User: The target is the anti-sigma F factor antagonist from Eubacteriales: MKIECKKINRTLLVKLYGEIDHHYTEDIRDKIDREFNKQGCNNIILDFEDVGFMDSSGIGMIIGRYKIAQEKGGKACAFGLKDNAKRIFDMSGLNKLIACFQTKEEAINSI
The starting binder is a nanobody: QVQLVESGGGLVQPGRSLRLSCAASGYLVEFVEHAWYRQAPGKQRELVASITAGGSTNYADSVKGRFTISRDNGKNTVYLQMNSLKPEDTAVYYCNVPDGIYWGQGTQVTVSS

Computed backbone of the complex, before any changes:
């Protein structure tokens, strides 16, 4: 499990790698929150292109990041969801709240 | 939007029961872990009970056998049934998504003669 953050204007681009489960969710959440605040961002883009698996802890983590962006008056969106991660994302109802794109460019342009 | 709205608190006598509700919107409760926390005046917020997405439950020792956490997926609501209430249970009770670190507004429970 690996995570990389990059600032693009007032948007934090977060790339996630591997499997998102209860073993890693606290560390992921803490790093995103620190970078989001430190960089002065109000939007979040989650890159799932290299995520092969996600469980319920990942859903909870995403919900929290949506709320943090919302508190700053910003938006949260995602791209690259596939396989199991897309299935649980959609089944949980998050696809109705968080716009999901195929590519990084589409996600960046939506914000 | 995503919201958690707690309700069901009130003033009750020792030994009585209350049922707290946490109505969720924006996601389906069966896909996320939920917890109830409480905070008494002058004390730190403490875990009371939790329920995983798979339905496994956990309880603080101080409430085991008296409190039950549950959910109704059709109503998208998480419950805390509180039986045999004691003055020590007096607190503001909060519904929470532990993996997301966000909270409802809380509901006051007061157990007094």
């Amino acid at each position: 499990m690996k995570i990389e953050c990059k600032k693009i204007n007032r948007t934090l681009l977060v790339k996630l790698y591997g499997e998102i489960d209860h073993h890693y969710t606290e560390d992921i959440r803490d790093k995103i929150d620190r970078e989001f605040n430190k960089q002065g961002c109000n939007n979040i883009i989650l890159d799932f292109e290299d995520v092969g698996f996600m469980d319920s802890s990942g859903i909870g983590m995403i919900i929290g990041r949506y709320k943090i962006a919302q508190e700053k008056g910003g938006k949260a969106c995602a791209f690259g969801l596939k396989d199991n991660a897309k299935r649980i994302f959609d089944m949980s109802g998050l696809n109705k709240l968080i716009a999901c794109f195929q590519t990084k460019e589409e996600a960046i342009n939506s914000i | 939007q995503v919201q958690l709205v707690e309700s069901g608190g009130g003033l009750v006598q020792p030994g009585r029961s209350l049922r707290l509700s946490c109505a969720a919107s924006g996601y389906l409760v069966e896909f996320v872990e939920h917890a109830w926390y409480r905070q008494a005046p002058g004390k730190q917020r403490e875990l009371v009970a939790s329920i995983t997405a798979g339905g496994s439950t956990n309880y603080a020792d101080s409430v085991k056998g008296r409190f039950t956490i549950s959910r109704d997926n059709g109503k998208n609501t998480v419950y805390l049934q509180m039986n045999s209430l004691k003055p020590e249970d007096t607190a503001v009770y909060y519904c929470n998504v532990p993996d997301g670190i966000y909270w409802g507004q809380g509901t006051q429970v007061t157990v007094s003669s």
Where do they meet?

Reply: On a mostly helical surface. Every structure and outcome here is computed, and none is measured. Numbering runs sequentially along each chain, without an antibody scheme.

The binder's CDR1 lies against target Ile59, Ile63, Met91 and Ser92. CDR3 reaches target Arg29 and the stretch from Ser57 to Lys67, while framework Val2 meets target Ile63, Tyr66 and Lys67. Each design edits the template, the best binder so far.

User: Would A53S with D99F strengthen the grip?

Reply: No, the predicted grip is far weaker, with no reliable pose. In the template, binder Ala53 only grazes target Ser56, whereas Asp99 rests against target Ser57 and Gly60 and hydrogen-bonds through its backbone to Arg29. A phenyl ring may crowd that polar spot.

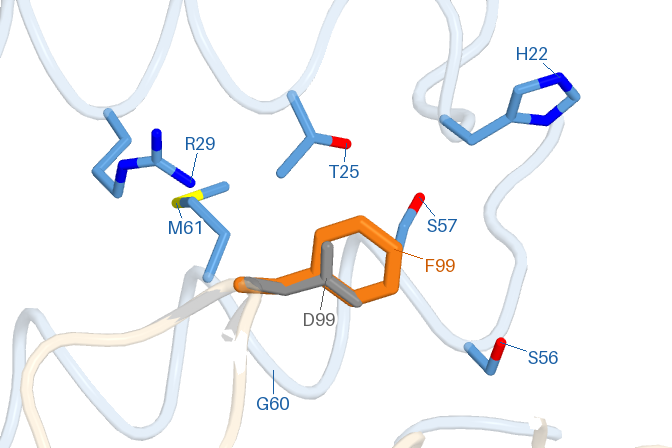
D99F overlaid on the template's pose near target Arg29, Ser57 and Gly60, with the old side chain gray, the new orange and target residues blue. Only one of the repeated predictions is pictured each time, with dashes for its possible hydrogen bonds; the text goes by what most predictions agree on, which may be fewer bonds.

User: Does G26Y with D99S reduce the hold?

Reply: Yes, the predicted hold falls sharply, and no dependable pose emerges. Tyrosine adds bulk where CDR1's Gly26 skims target Gly93, Leu94 and Leu97, while serine removes a negative charge near target Arg29. Either could be responsible.

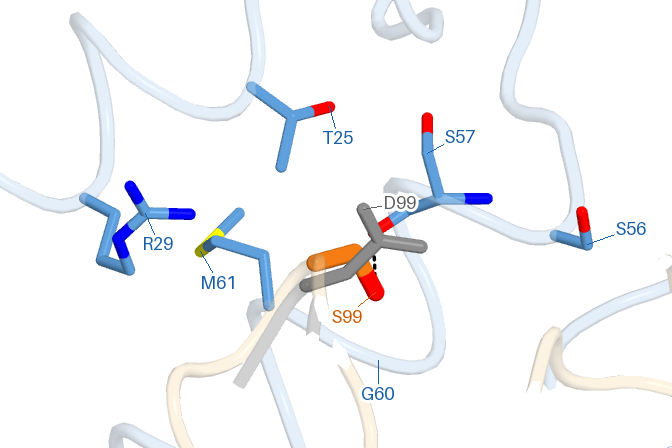
D99S beside target Arg29, Ser57 and Gly60.

User: Does G26I with G100S strengthen or weaken the complex?

Reply: It greatly weakens the modelled complex, leaving its arrangement uncertain. Binder Gly100's backbone hydrogen-bonds to target Arg65 in the template. Replacing two glycines may restrict the shapes the loops can adopt.

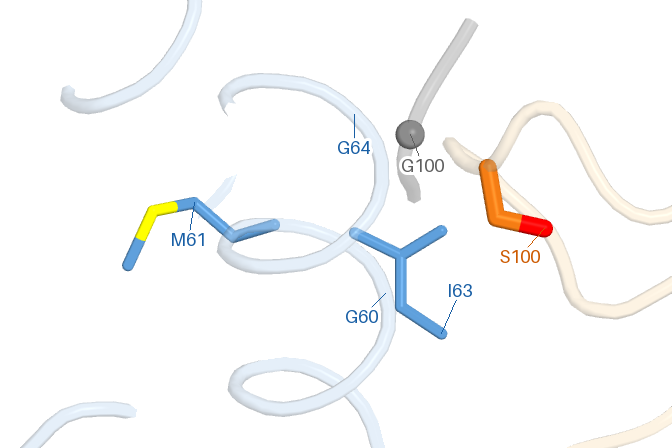
G100S beside target Gly60, Ile63 and Gly64.

User: Is the binder worse than the template after L28A and I101V?

Reply: No, it is predicted to bind about the same, and the template stays. Binder Ala28 keeps leucine's packing and backbone hydrogen bond with target Ser92, and Val101 still meets target Arg29. The trimmed carbons seem dispensable.

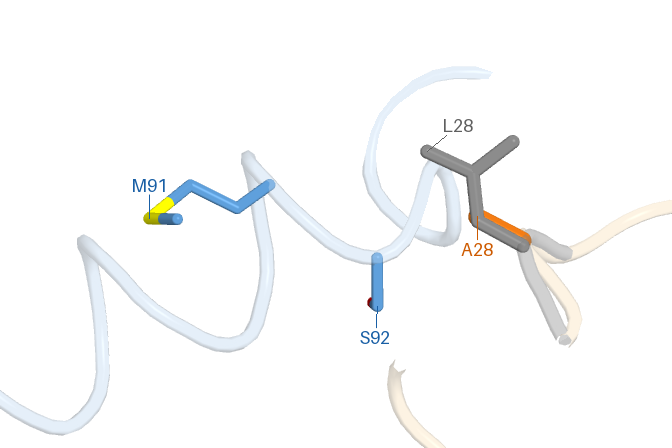
L28A beside target Met91 and Ser92.

User: After Y27P and Y102F, does binding go down?

Reply: Yes, predicted binding drops steeply, without a trustworthy pose. Both binder tyrosines lean on target Ile63 in the template. Proline removes one ring and constrains the backbone, plausibly a greater disruption than phenylalanine's missing hydroxyl.

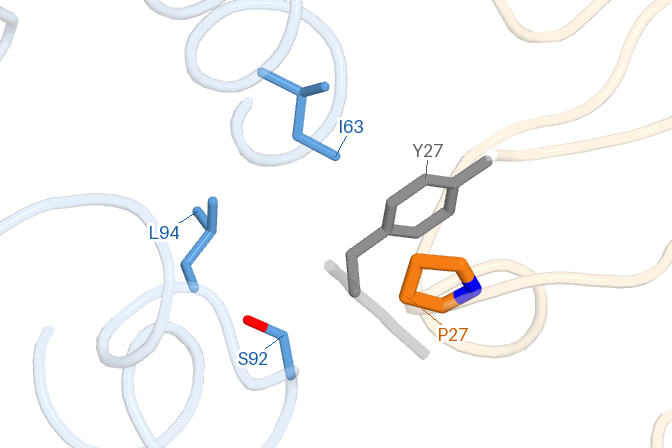
Y27P beside target Ile63, Ser92 and Leu94.

User: Choose one label for L28N with Y102W: beneficial, detrimental or neutral.

Reply: Beneficial, as predicted for the pair, and this design becomes the template. Binder Asn28 retains the contacts with target Ser92 and adds a hydrogen bond to Met91's backbone, which leucine's side chain cannot make. Binder Trp102's broader ring covers target Gly64 as well as Ile63 and Lys67. Both may contribute.

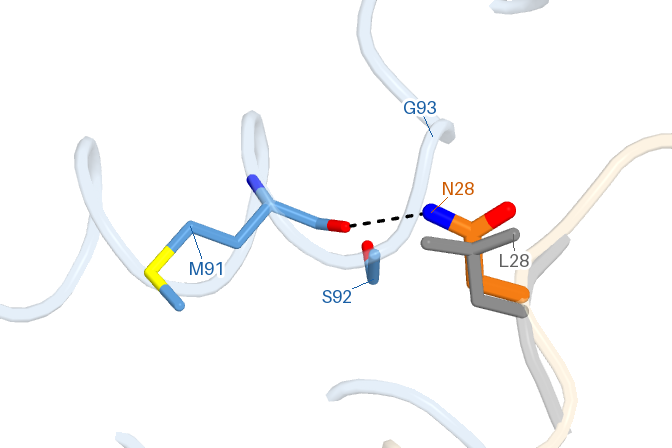
L28N beside target Met91, Ser92 and Gly93.

User: Would G26K with G100V tighten the grip?

Reply: No, the expected grip is much weaker, and the binder cannot be placed reliably. Branched valine may fit poorly where binder Gly100 approaches target Arg65, though the lysine could also interfere.

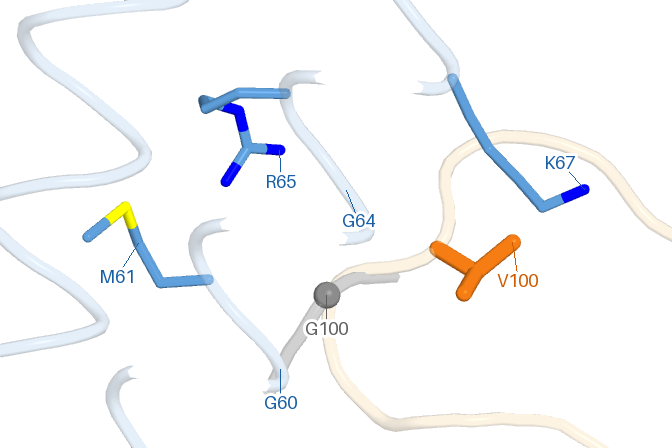
G100V beside target Gly60, Gly64 and Arg65.

User: Does D99S with G100L loosen the hold?

Reply: Yes, the computed hold is far looser. The backbone bond to target Arg65 passes from binder position 100 to Ser99, and Leu100 meets target Ile63 and Lys67. Binder Trp102 loses target Ile63, and Ile101 trades target Arg29 for Ile68, suggesting that CDR3 is displaced.

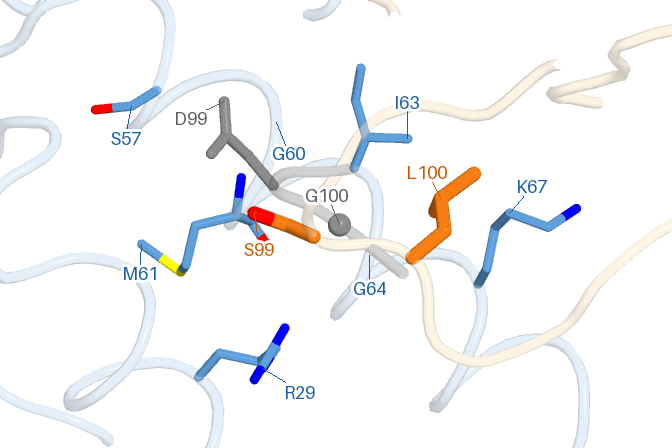
D99S and G100L beside target Arg29, Ile63 and Lys67.

User: Is the complex stronger or weaker with G26W and I101Y?

Reply: Weaker, in the prediction. Binder Trp26 settles against target Leu97 and Tyr101 keeps the contact with target Arg29, but binder Val2 loses target Ile63. The added bulk may disturb neighbouring packing.

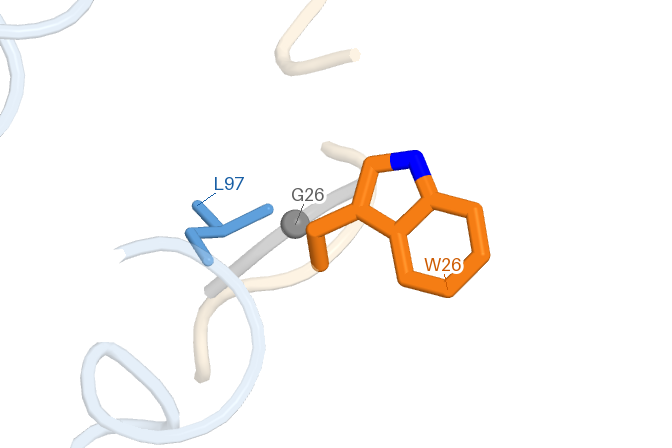
G26W beside target Leu97.

User: Do G26H and G100A make a worse binder than the template?

Reply: No, it is predicted to bind better, and both edits carry forward. Binder His26 rests on target Leu97, while Ala100 exchanges the backbone bond to target Arg65 for packing on Ile63. These contacts apparently outweigh binder Val2 losing target Ile63 and its hydrogen bond to Lys67.

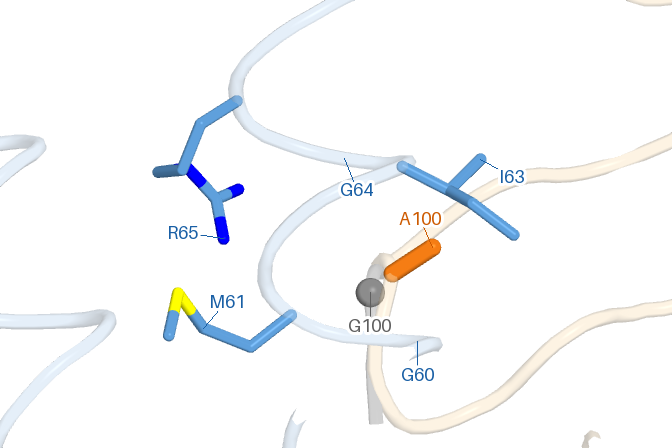
G100A beside target Ile63, Gly64 and Arg65.

User: After H26G and G54D, does binding fall?

Reply: No, predicted binding rises, making this the template. The binder's restored Gly26 only brushes target Gly93 and Leu97, and CDR2 position 54 has no lasting contact before or after, so contacts don't explain the gain. It does suggest that the previous improvement owes more to alanine than to histidine.

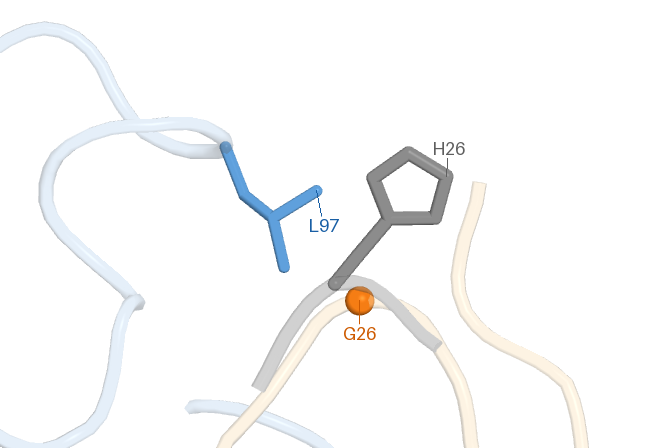
H26G beside target Leu97.

User: Is Y27H with A100L beneficial, detrimental or neutral?

Reply: Strongly detrimental in the prediction, with no settled pose. Binder Tyr27 and Ala100 both touch target Ile63 in the template. Histidine offers less hydrophobic surface, and leucine may overfill a space suited to a methyl group.

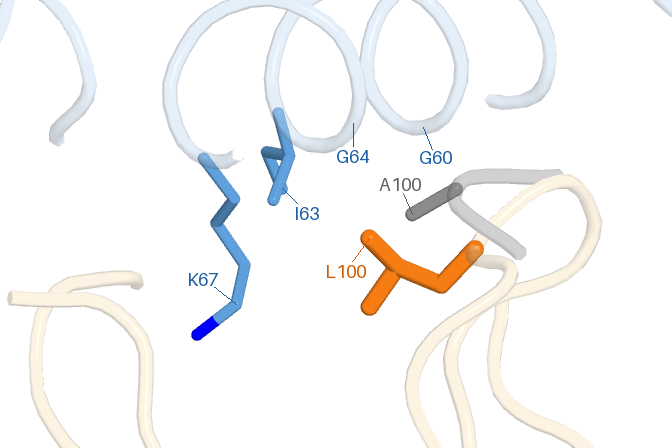
A100L beside target Gly60, Ile63 and Gly64.

User: Would G26M with W102D improve the grip?

Reply: No, the modelled grip weakens greatly. Binder Met26 reaches target Leu97, but the tryptophan's packing on target Ile63 and Lys67 disappears, and Asp102 sits near target Glu71, where like charges probably repel. Binder Asp99 also leaves target Ser57 and Gly60 for a salt bridge with Arg29.

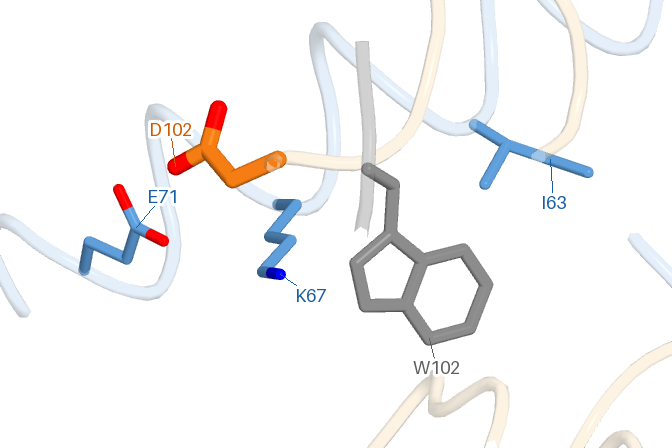
W102D beside target Ile63, Lys67 and Glu71.

User: Does P98L with D99N reduce the hold?

Reply: Yes, the predicted hold is much reduced. Binder position 98 makes little contact either way. Asn99 gives up target Ser57, Gly60 and a backbone bond with Met61 for Thr25, Arg29 and Arg65, while binder Ala100 loses target Ile63. Losing proline's rigidity or aspartate's charge may reshape the loop.

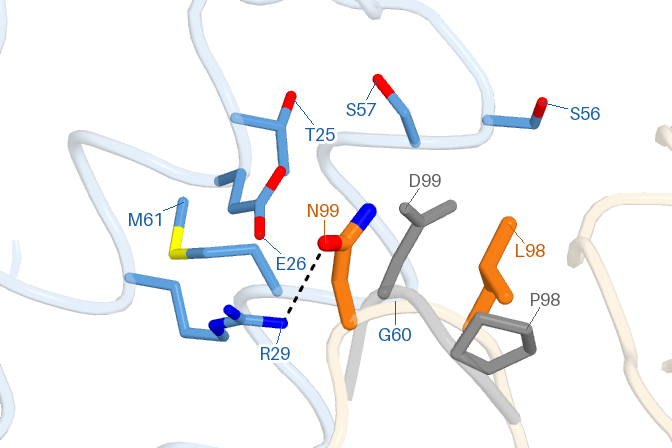
P98L and D99N beside target Thr25, Arg29 and Gly60.

User: Does D99S with A100Q strengthen or weaken the complex?

Reply: It weakens the computed complex severely, leaving no convincing pose. Serine may not reproduce binder Asp99's fit against target Ser57 and Gly60, and glutamine puts a long polar chain where alanine meets the target's hydrophobic Ile63.

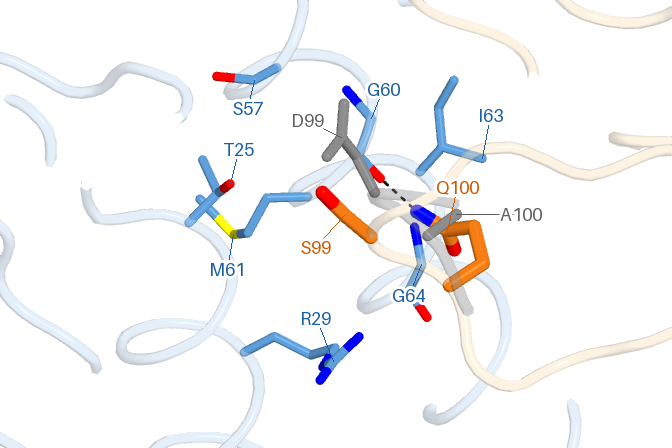
D99S and A100Q beside target Ser57, Gly60 and Ile63.

User: Is the binder worse after G26D and Y27I?

Reply: Yes, it is predicted to bind far worse. Binder Ile27 only grazes target Ile63, apparently lacking tyrosine's reach, and Asp26 adds little contact. Binder Val2 loses target Tyr66, Lys67 and Leu97. A new salt bridge from Asp99 to target Arg29 does not compensate.

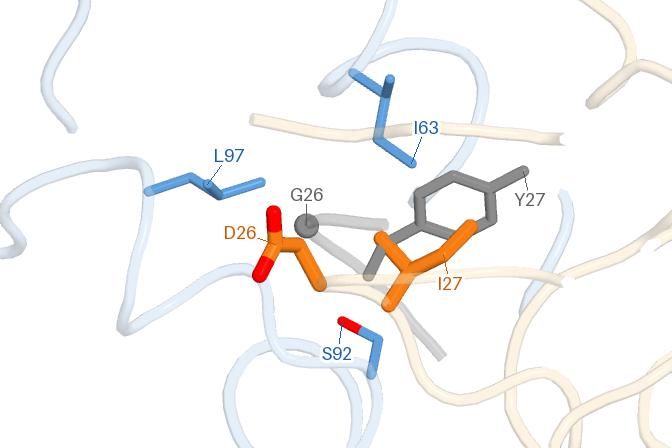
G26D and Y27I beside target Ile63, Ser92 and Leu97.

User: With G26R and V32R, does binding go down?

Reply: Yes, expected binding plunges, and the pose is unresolved. The template's Val32 sits against target Ile59, a hydrophobic contact probably ill suited to a long, charged arginine, although either edit could do harm.

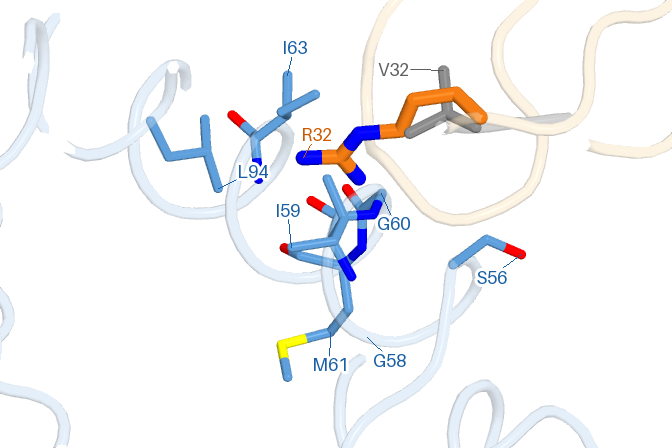
V32R overlaid on the template's pose near target Ile59, Ile63 and Leu94.

User: Which label fits V32L with I101V: beneficial, detrimental or neutral?

Reply: Detrimental, by a large predicted margin. Binder Leu32 still meets target Ile59, Val101 still meets target Arg29, and Ala100 gains target Gly60, so contacts don't explain the loss. Since I101V is tolerated alongside L28A, leucine is the likelier cause.

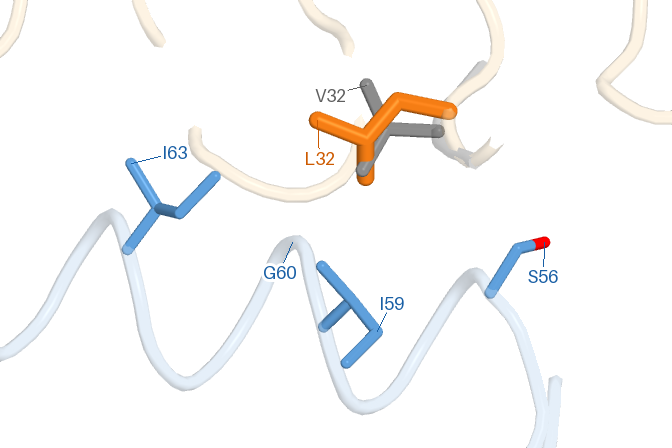
V32L beside target Ile59, Gly60 and Ile63.

User: Which design is best overall?

Reply: The one carrying L28N, G54D, G100A and Y102W. It is predicted to bind far better than the starting nanobody, with a confidently modelled interface.

Its sequence is: QVQLVESGGGLVQPGRSLRLSCAASGYNVEFVEHAWYRQAPGKQRELVASITADGSTNYADSVKGRFTISRDNGKNTVYLQMNSLKPEDTAVYYCNVPDAIWWGQGTQVTVSS

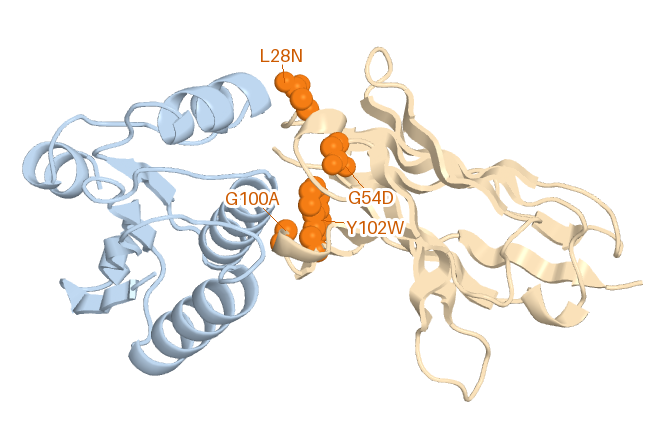
The final complex, with the target pale blue, the binder pale orange and side chains that differ from the start as orange spheres.

User: What does this target want from a binder?

Reply: The predictions favor surrounding target Ile63 with the binder's aromatic Tyr27 and Trp102 and a small Ala100. Hydrophobic support comes from binder Val32 on target Ile59, Phe31 on target Met91 and Ser92, and Val2 on target Tyr66, Lys67 and Leu97. They also favor binder Asn28 hydrogen-bonding to the target backbone at Met91 and Ser92, Asp99 seated against target Ser57, Gly60 and Met61, and an aliphatic residue at 101 beside target Arg29.

They favor keeping binder Gly26, and disfavor designs that replace Asp99 or Tyr27, enlarge Val32, exceed alanine's size at 100 or put an acid at 102 near target Glu71. Because the edits come in pairs, each single-position preference remains an inference.